# Nanobody side chains against an acidic face of acyl carrier protein

This site on acyl carrier protein posed a mixed chemical problem: exposed hydrophobic side chains lay among many glutamates and aspartates on a largely helical surface. A nanobody had to cover the nonpolar groups while leaving nearby carboxylates either solvated or paired with polar partners.

Target sequence: MSDIADRVKNIVVEHLGVDADKVVEGASFIDDLGADSLDTVELVMAFEEEFGVEIPDDAAEKILTVKDAVSFLEESAS

Starting nanobody: QVQLQESGGGLVQAGGSLRLSCVASGRPVSKLIIVWFRQAPGKERKFVAAIAKRVIEYAESVKGRFTISRDNAKNTVHLQMNSLKPEDTAVYYCHSYSRLRGEEYWGKGTQVTVSS

Computed backbone of the complex, before any changes:
């Protein structure tokens, strides 16, 4: 499991207040983890601060699942 | 440290309009979550509207009457309030928060009074 994946999972658990067991790669923030649209923006902003990156709005719109977030962040770190 | 300053409140007749401003300092407003709350006398603060990146949310009671917008060049969020009703009378607060940083910031509030 990548360090990025672990850090993303921790942010999601903390921000959404969900069980860590539910935060799997394919989990949808809205459909599976109970986020609303403001929650997803909060998550994106938390990812930007945690990883020291800028996530453009058009990229943020495509971050719908845990896997989407991890994939974007791994690409940004390479 | 983020500081928030509201302005634009006042007295207006029912059916009228007001435009509130929340000027941020310390960080770009494009990097902030900005929420308007209002508090009527003797009541709890209630959510009015929020803007964060592209996301805009409204309380059901103001939907269609209020419009939130952001002016990044002036580091300001506006709340355009149309078709005002006496029940909109309250102190309006600008609020920002960051869960990651454990921070929250409040403006001093601006009074809005809608007479019938």
């Amino acid at each position: 499991m990548s360090d990025i994946a672990d850090r993303v999972k921790n942010i999601v658990v903390e921000h959404l207040g969900v069980d860590a067991d539910k935060v799997v790669e394919g989990a949808s923030f809205i459909d599976d983890l109970g986020a609303d649209s403001l929650d997803t923006v909060e998550l994106v902003m938390a990812f930007e601060e945690e990883f020291g990156v800028e996530i453009p709005d058009d990229a943020a719109e495509k971050i719908l699942t845990v896997k989407d977030a991890v994939s974007f962040l791994e690409e940004s770190a390479s | 440290q983020v500081q928030l300053q509201e302005s634009g409140g006042g007295l207006v007749q029912a059916g009228g309009s007001l435009r509130l401003s929340c000027v941020a300092s310390g960080r770009p407003v494009s990097k902030l979550i900005i929420v308007w709350f209002r508090q009527a006398p003797g009541k709890e603060r209630k959510f009015v509207a929020a803007i964060a990146k592209r996301v805009i949310e409204y309380a059901e009671s103001v939907k269609g009457r209020f419009t939130i917008s952001r002016d990044n060049a002036k580091n300001t969020v506006h709340l355009q309030m149309n078709s005002l009703k006496p029940e909109d009378t309250a102190v309006y607060y600008c609020h920002s928060y960051s869960r990651l940083r454990g921070e929250e910031y409040w403006g001093k509030g601006t009074q809005v009074t809608v007479s019938s």

All structures and outcomes here came from computation, and no affinity was measured. Each candidate was made from the parent, the best design at that point, and compared with it. Numbering runs sequentially along each chain and follows no antibody scheme.

## Lysine 53 to arginine

In the binder's CDR2, Lys53 lay against target Val41, Val44 and Met45 and formed a salt bridge with Glu48. The arginine candidate ranked higher and became the parent.

Arg53 kept these contacts except Val44, adding a salt bridge to target Asp57 and a hydrogen bond to the Ile55 backbone. Its broad guanidinium group probably helped by serving several acceptors at once. Elsewhere, binder Leu100 gained contact with target Ala46, while binder Glu57 lost its hydrogen bond to target Ser37.

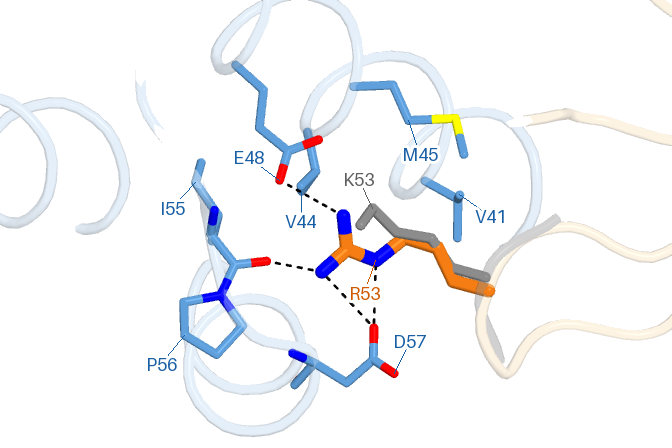
Lysine 53 (gray) to arginine (orange), with target residues including Glu48, Ile55 and Asp57 in blue. These views use one predicted model apiece and draw its polar contacts as dashes; the discussion ignores those that don't recur across predictions.

## Alanine 52 to isoleucine and arginine 53 to valine

Binder Ala52 touched target Val41, next to Arg53 and its links to target Glu48, Ile55 and Asp57. Replacing both gave a large predicted loss. No reliable pose emerged, so added bulk and lost charge were both possible causes.

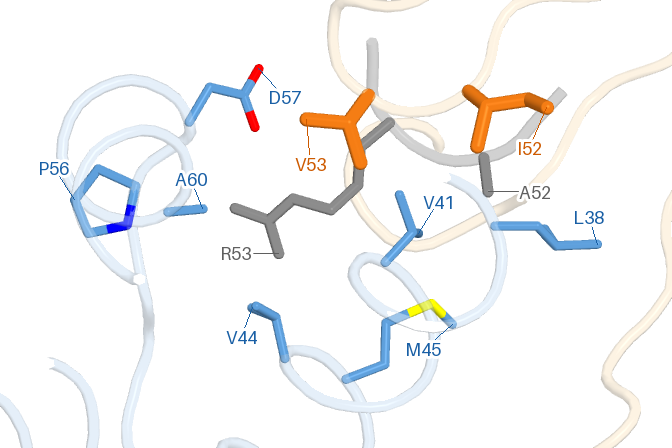
Alanine 52 to isoleucine and arginine 53 to valine, near target Leu38, Val41 and Met45.

## Isoleucine 33 to phenylalanine and arginine 99 to isoleucine

Ile33 in CDR1 rested on target Glu42 and Met45. Arg99 in CDR3 paired with target Glu42, touched His15 and hydrogen-bonded to its backbone. This candidate ranked far lower and could not be placed with confidence. The ring may have crowded the interface, or losing the salt bridge may have been costly.

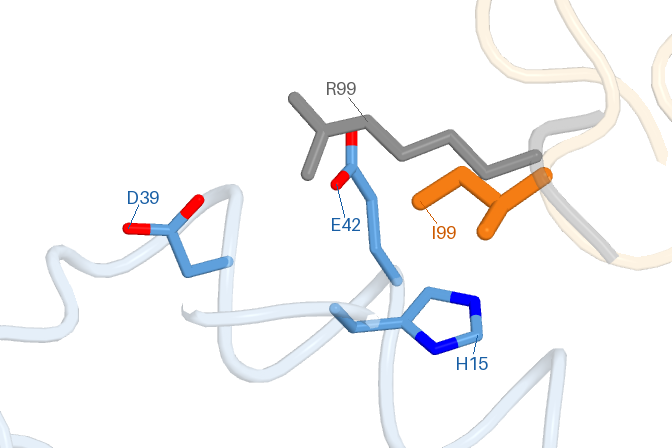
Arginine 99 to isoleucine, with target His15, Asp39 and Glu42.

## Alanine 52 to valine

The methyl group of binder Ala52 met target Val41. Valine here was expected to reduce affinity.

Val52 reached target Leu38, Val41 and Met45, and binder Glu57 regained its bond to Ser37. However, binder Arg54 lost its salt bridge to target Asp58, and binder Val55 left Ser37. The larger side chain may have displaced the loop.

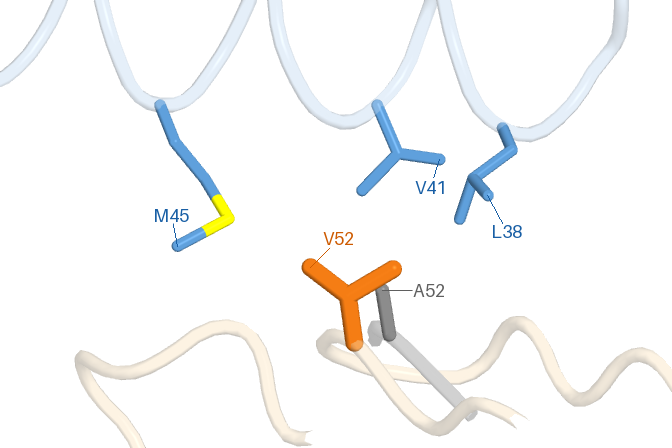
Alanine 52 to valine, beside target Leu38, Val41 and Met45.

## Arginine 53 to glutamate and valine 55 to alanine

Binder Arg53 bridged target Glu48 and Asp57, while Val55, also in CDR2, covered target Ser37 and Val41. A large predicted loss followed, with no dependable pose. Repulsion between carboxylates was a plausible cause, though the smaller side chain at 55 could have contributed.

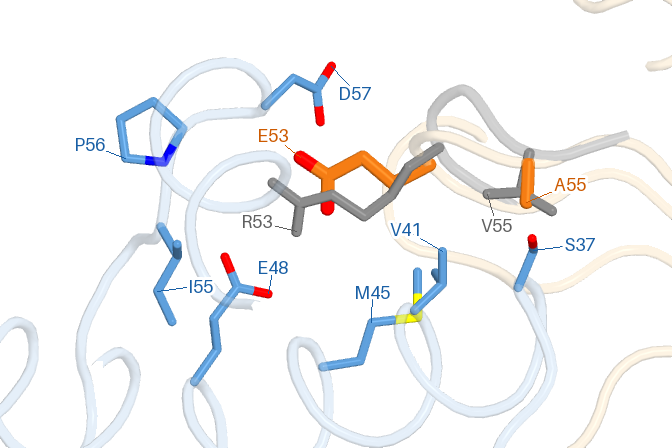
Arginine 53 to glutamate and valine 55 to alanine, overlaid on the parent's pose near target Ser37, Val41, Glu48 and Asp57.

## Arginine 53 to histidine and arginine 54 to serine

These CDR2 arginines shared target Asp57, with Arg53 also reaching Glu48, and Arg54 reaching Asp58 and Glu61. The double replacement ranked lower.

His53 touched target Met45 and hydrogen-bonded to Asp57 and the Ile55 backbone, and Ser54 lay against Asp57 and Glu61. Binder Ala50 and Glu57 picked up target Leu38 and Ser37, respectively. These contacts apparently did not make up for the missing arginines.

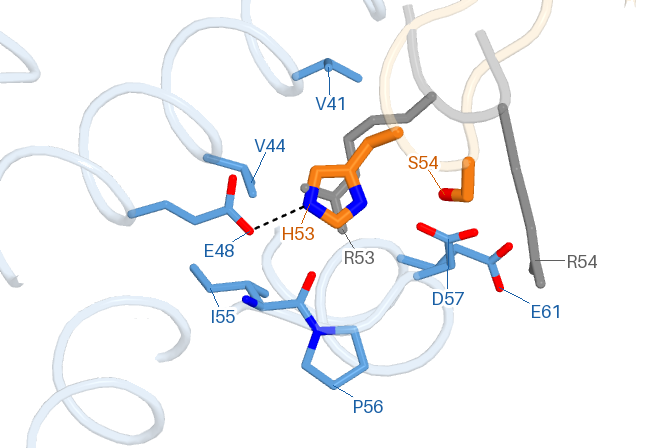
Arginine 53 to histidine and arginine 54 to serine, with target Glu48, Ile55, Asp57 and Glu61.

## Isoleucine 33 to tyrosine

Binder Ile33 sat against target Glu42 and Met45. Tyrosine was expected to reduce affinity sharply, and the complex had no trustworthy geometry. Together with the phenylalanine candidate, this suggested too little room for an aromatic ring.

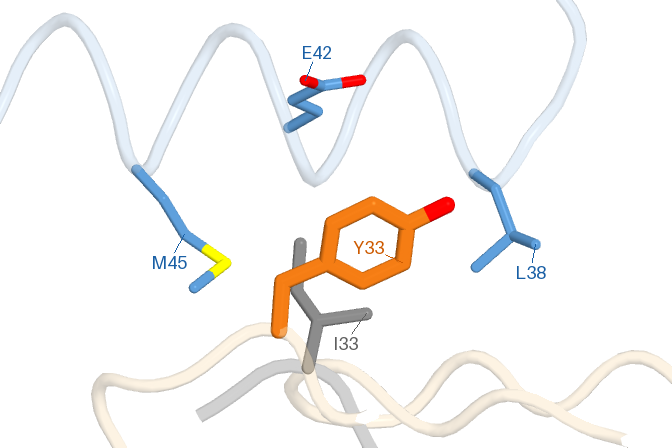
Isoleucine 33 to tyrosine, near target Leu38, Glu42 and Met45.

## Arginine 54 to glycine and serine 98 to threonine

Binder Arg54 paired with target Asp57, Asp58 and Glu61, whereas Ser98 in CDR3 only grazed Glu49. The result was a predicted loss. Neither new residue held a consistent contact. Glycine may have loosened CDR2, or threonine may have disturbed CDR3.

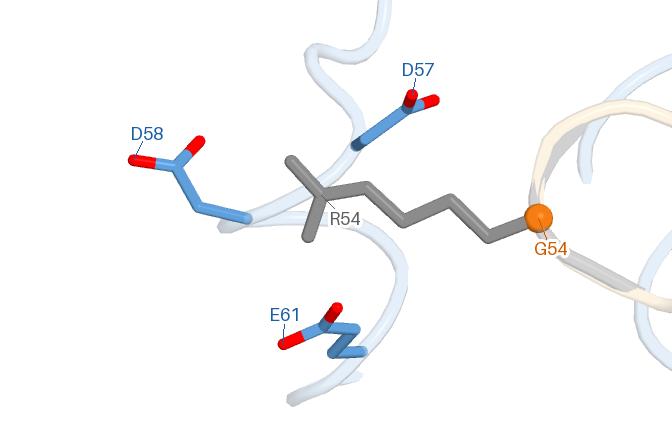
Arginine 54 to glycine, with target Asp57, Asp58 and Glu61.

## Arginine 53 to glycine

This replacement removed the binder side chain that crossed target Val41 and Met45 and joined Glu48 to Asp57. The candidate ranked lower. Gly53 merely brushed target Val41 and Asp57, consistent with a useful role for arginine's reach and charge.

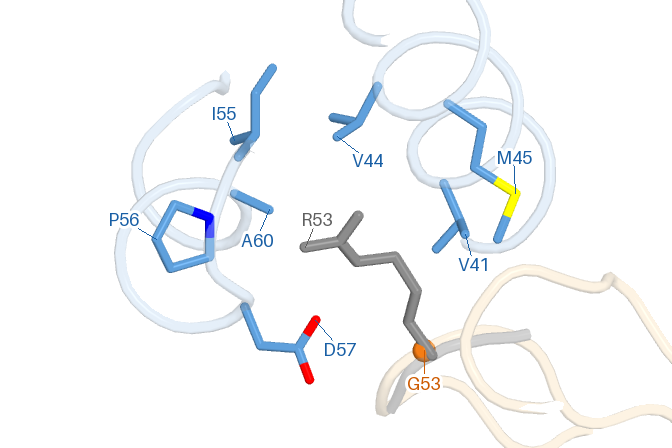
Arginine 53 to glycine, near target Val41, Met45 and Asp57.

## Arginine 27 to serine

Arg27 in CDR1 formed a salt bridge with target Glu49. With serine, the ranking was essentially unchanged, and the parent was retained. Ser27 made no lasting contact, and binder Arg53 slipped off target Met45. The bridge seemed dispensable, perhaps because binder Arg101 also paired with Glu49.

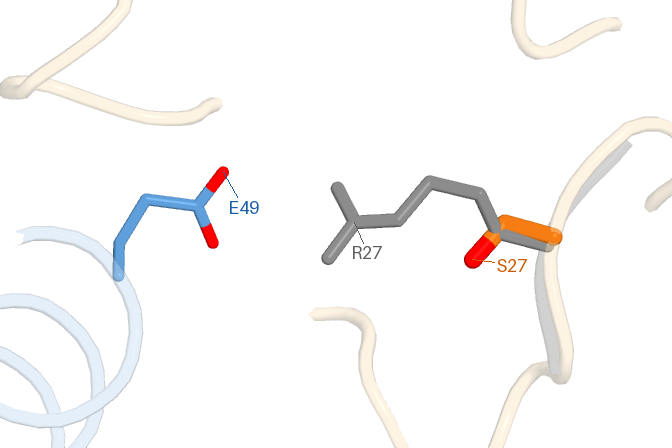
Arginine 27 to serine, with target Glu49.

## Arginine 53 to valine

Binder Arg53, with its salt bridges to target Glu48 and Asp57, was again replaced alone. Valine brought a large predicted loss and no credible pose.

This replacement was therefore enough to account for its earlier result alongside Ile52. Since glycine had cost less, lost charge was probably only part of the explanation, and a branch close to the backbone may also have fitted poorly.

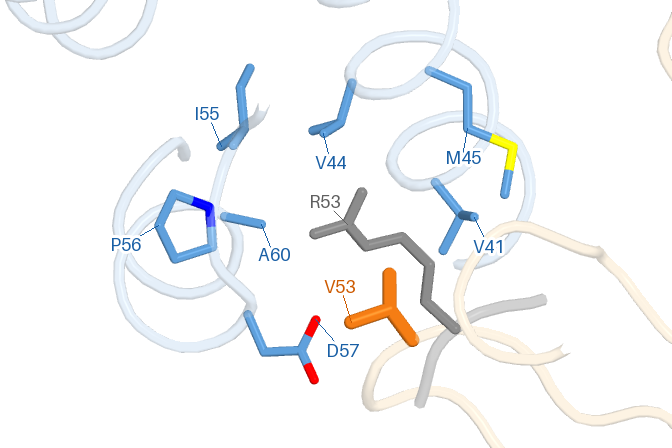
Arginine 53 to valine, beside target Val41, Val44, Met45 and Asp57.

## Leucine 100 to tyrosine and glycine 102 to lysine

In CDR3, Leu100 rested on target Ala46 and Glu49, and Gly102 had no regular partner. Together, the replacements were expected to enhance affinity greatly, and both were carried forward.

Tyr100 kept the leucine's contacts and extended to target Glu50, with which it formed a hydrogen bond. Lys102 made a salt bridge to target Glu14. Each plausibly helped by engaging another carboxylate, but their shares were not separated.

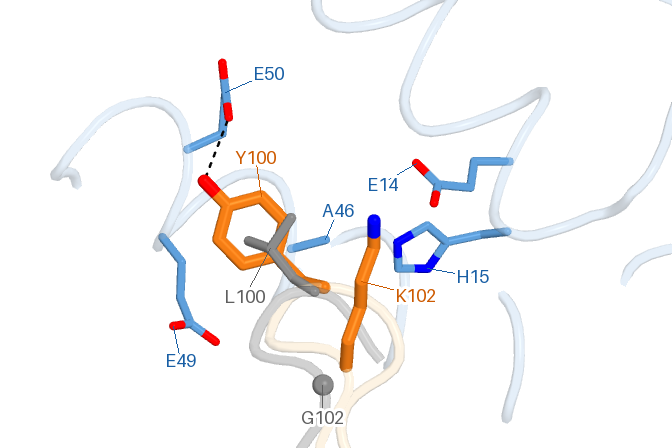
Leucine 100 to tyrosine and glycine 102 to lysine, with target Glu14, Ala46, Glu49 and Glu50.

## Serine 98 to aspartate

Binder Ser98 made only glancing contact with target Glu49. Aspartate ranked lower than the new parent. Asp98 found no stable partner, and binder Arg101 lost its packing against Glu49. A negative charge near this acidic patch may have unsettled the loop.

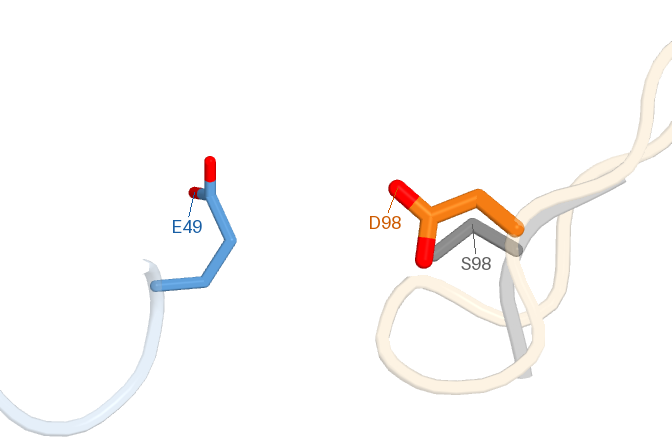
Serine 98 to aspartate, near target Glu49.

## Alanine 52 to methionine

In this parent, binder Ala52 lightly touched target Leu38 and Val41. The predicted loss with methionine was large.

Met52 lay against both residues, and binder Glu57 also reached Leu38. As with valine, however, binder Arg54 lost target Asp58 and binder Val55 lost Ser37. The repeated pattern suggested that bulk at 52 pushed CDR2 out of position.

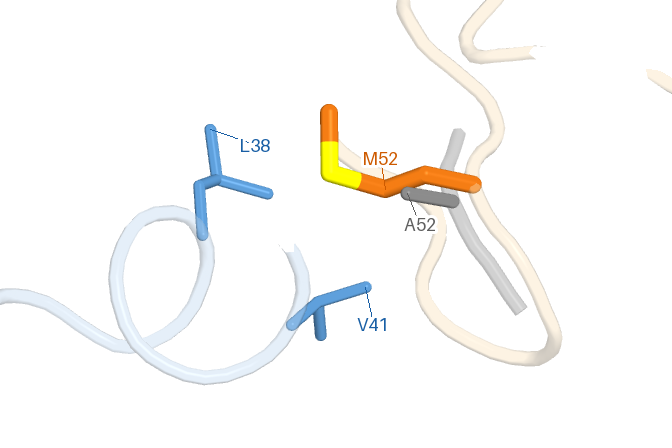
Alanine 52 to methionine, beside target Leu38 and Val41.

## Arginine 54 to lysine

Binder Arg54 formed salt bridges with target Asp57, Asp58 and Glu61. Lysine ranked about level, leaving the parent in place. Lys54 retained only packing against Asp57, so those bridges apparently contributed little, perhaps because water competed for the charges.

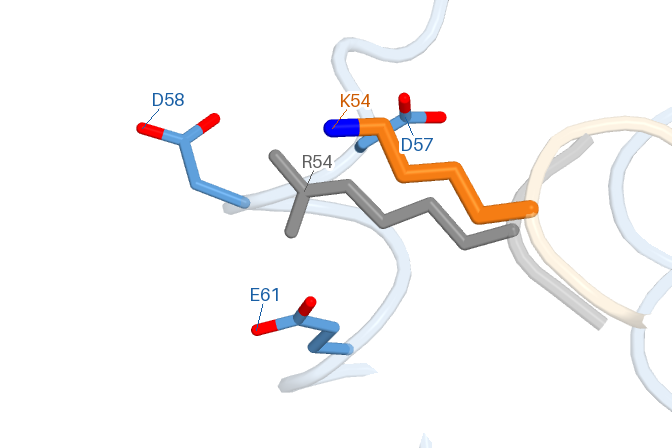
Arginine 54 to lysine, with target Asp57, Asp58 and Glu61.

## Alanine 50 to leucine and valine 55 to leucine

In CDR2, Ala50 scarcely reached target Leu38, while Val55 touched Ser37 and Val41. The two leucines produced a predicted gain, and this candidate became the parent.

Leu50 settled against target Leu38, and Leu55 covered Ser37, Leu38 and Val41. Binder Arg27 regained its bridge to target Glu49, while binder Ile33 lost contact with Glu42. Fuller burial of Leu38 was a likely benefit of the pair.

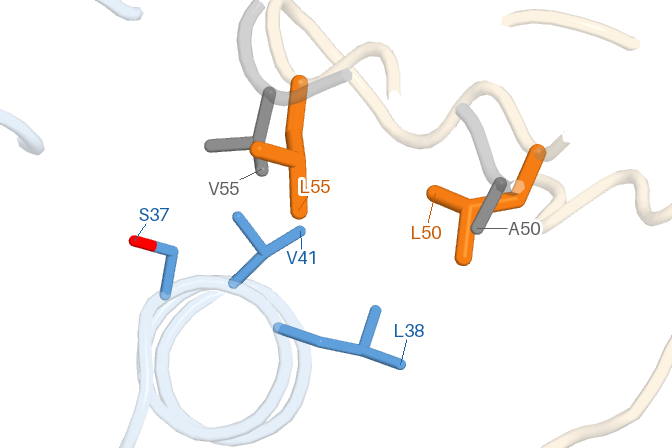
Alanine 50 to leucine and valine 55 to leucine, near target Ser37, Leu38 and Val41.

## Leucine 55 to valine and tyrosine 100 to leucine

Binder Leu55 covered target Ser37, Leu38 and Val41, and Tyr100 spanned target Ala46, Glu49 and Glu50. With both starting residues restored, the candidate ranked far lower.

Val55 touched only Val41, and Leu100 no longer reached Glu50, although binder Ile33 recovered target Glu42. The lost packing and hydrogen bond probably mattered, but neither reversion was tested alone.

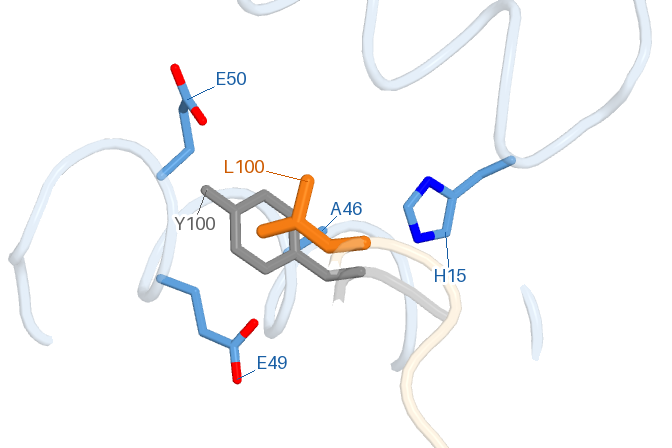
Tyrosine 100 to leucine, with target Ala46, Glu49 and Glu50.

## Lysine 31 to arginine and arginine 54 to serine

Lys31 in CDR1 paired with target Glu54, and binder Arg54 with target Asp57, Asp58 and Glu61. Predicted affinity was about the same, and neither replacement was kept.

Arg31 preserved the salt bridge, Ser54 just skimmed Asp57, and binder Arg53 gained target Val44. This tolerance of Ser54 hinted that histidine had driven the earlier His53 and Ser54 result, although the backgrounds differed.

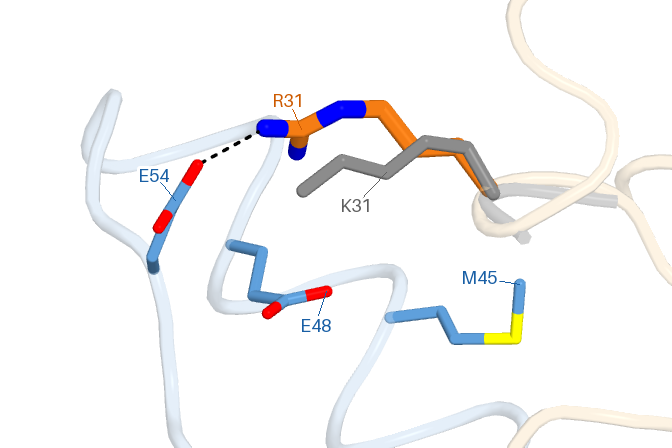
Lysine 31 to arginine, near target Met45, Glu48 and Glu54.

## The resulting design

The best design combined alanine 50 to leucine, lysine 53 to arginine, valine 55 to leucine, leucine 100 to tyrosine and glycine 102 to lysine. It ranked far higher than the start, and its interface was predicted with confidence.

Final nanobody: QVQLQESGGGLVQAGGSLRLSCVASGRPVSKLIIVWFRQAPGKERKFVALIARRLIEYAESVKGRFTISRDNAKNTVHLQMNSLKPEDTAVYYCHSYSRYRKEEYWGKGTQVTVSS

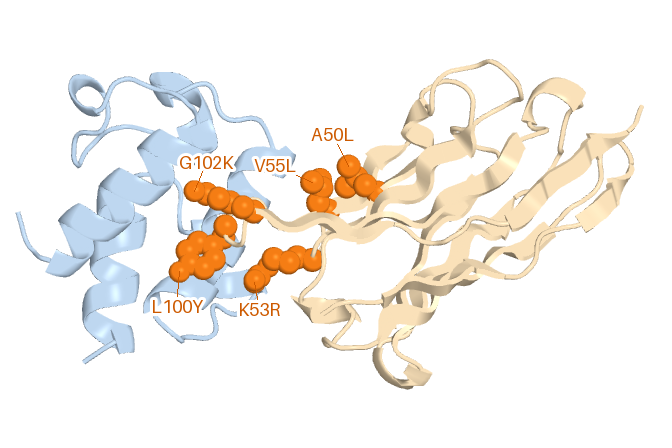
The whole complex, with the target pale blue, the binder pale orange and side chains that differ from the start as orange spheres.

## What this target wanted from a binder

The predictions favored hydrophobic cover for target Leu38, Val41 and Met45, surrounded by well-placed positive charges. In CDR2, that meant the leucine pair at 50 and 55, a small alanine at 52, and arginine at 53 to combine packing, salt bridges and a backbone hydrogen bond. In CDR3, they favored Tyr100 and Lys102 together, reaching target Glu50 and Glu14.

Binder Ile33 supplied aliphatic contact with target Met45. Binder Lys31, Tyr97, Arg99 and Arg101 engaged further carboxylates, though their individual contributions were not isolated. Some salt bridges seemed optional, as binder positions 27 and 54 tolerated replacement.

The predictions disfavored an aromatic ring at binder position 33, extra bulk at 52, short or acidic side chains at 53, and aspartate at 98. Larger side chains appeared to help only where there was room for them.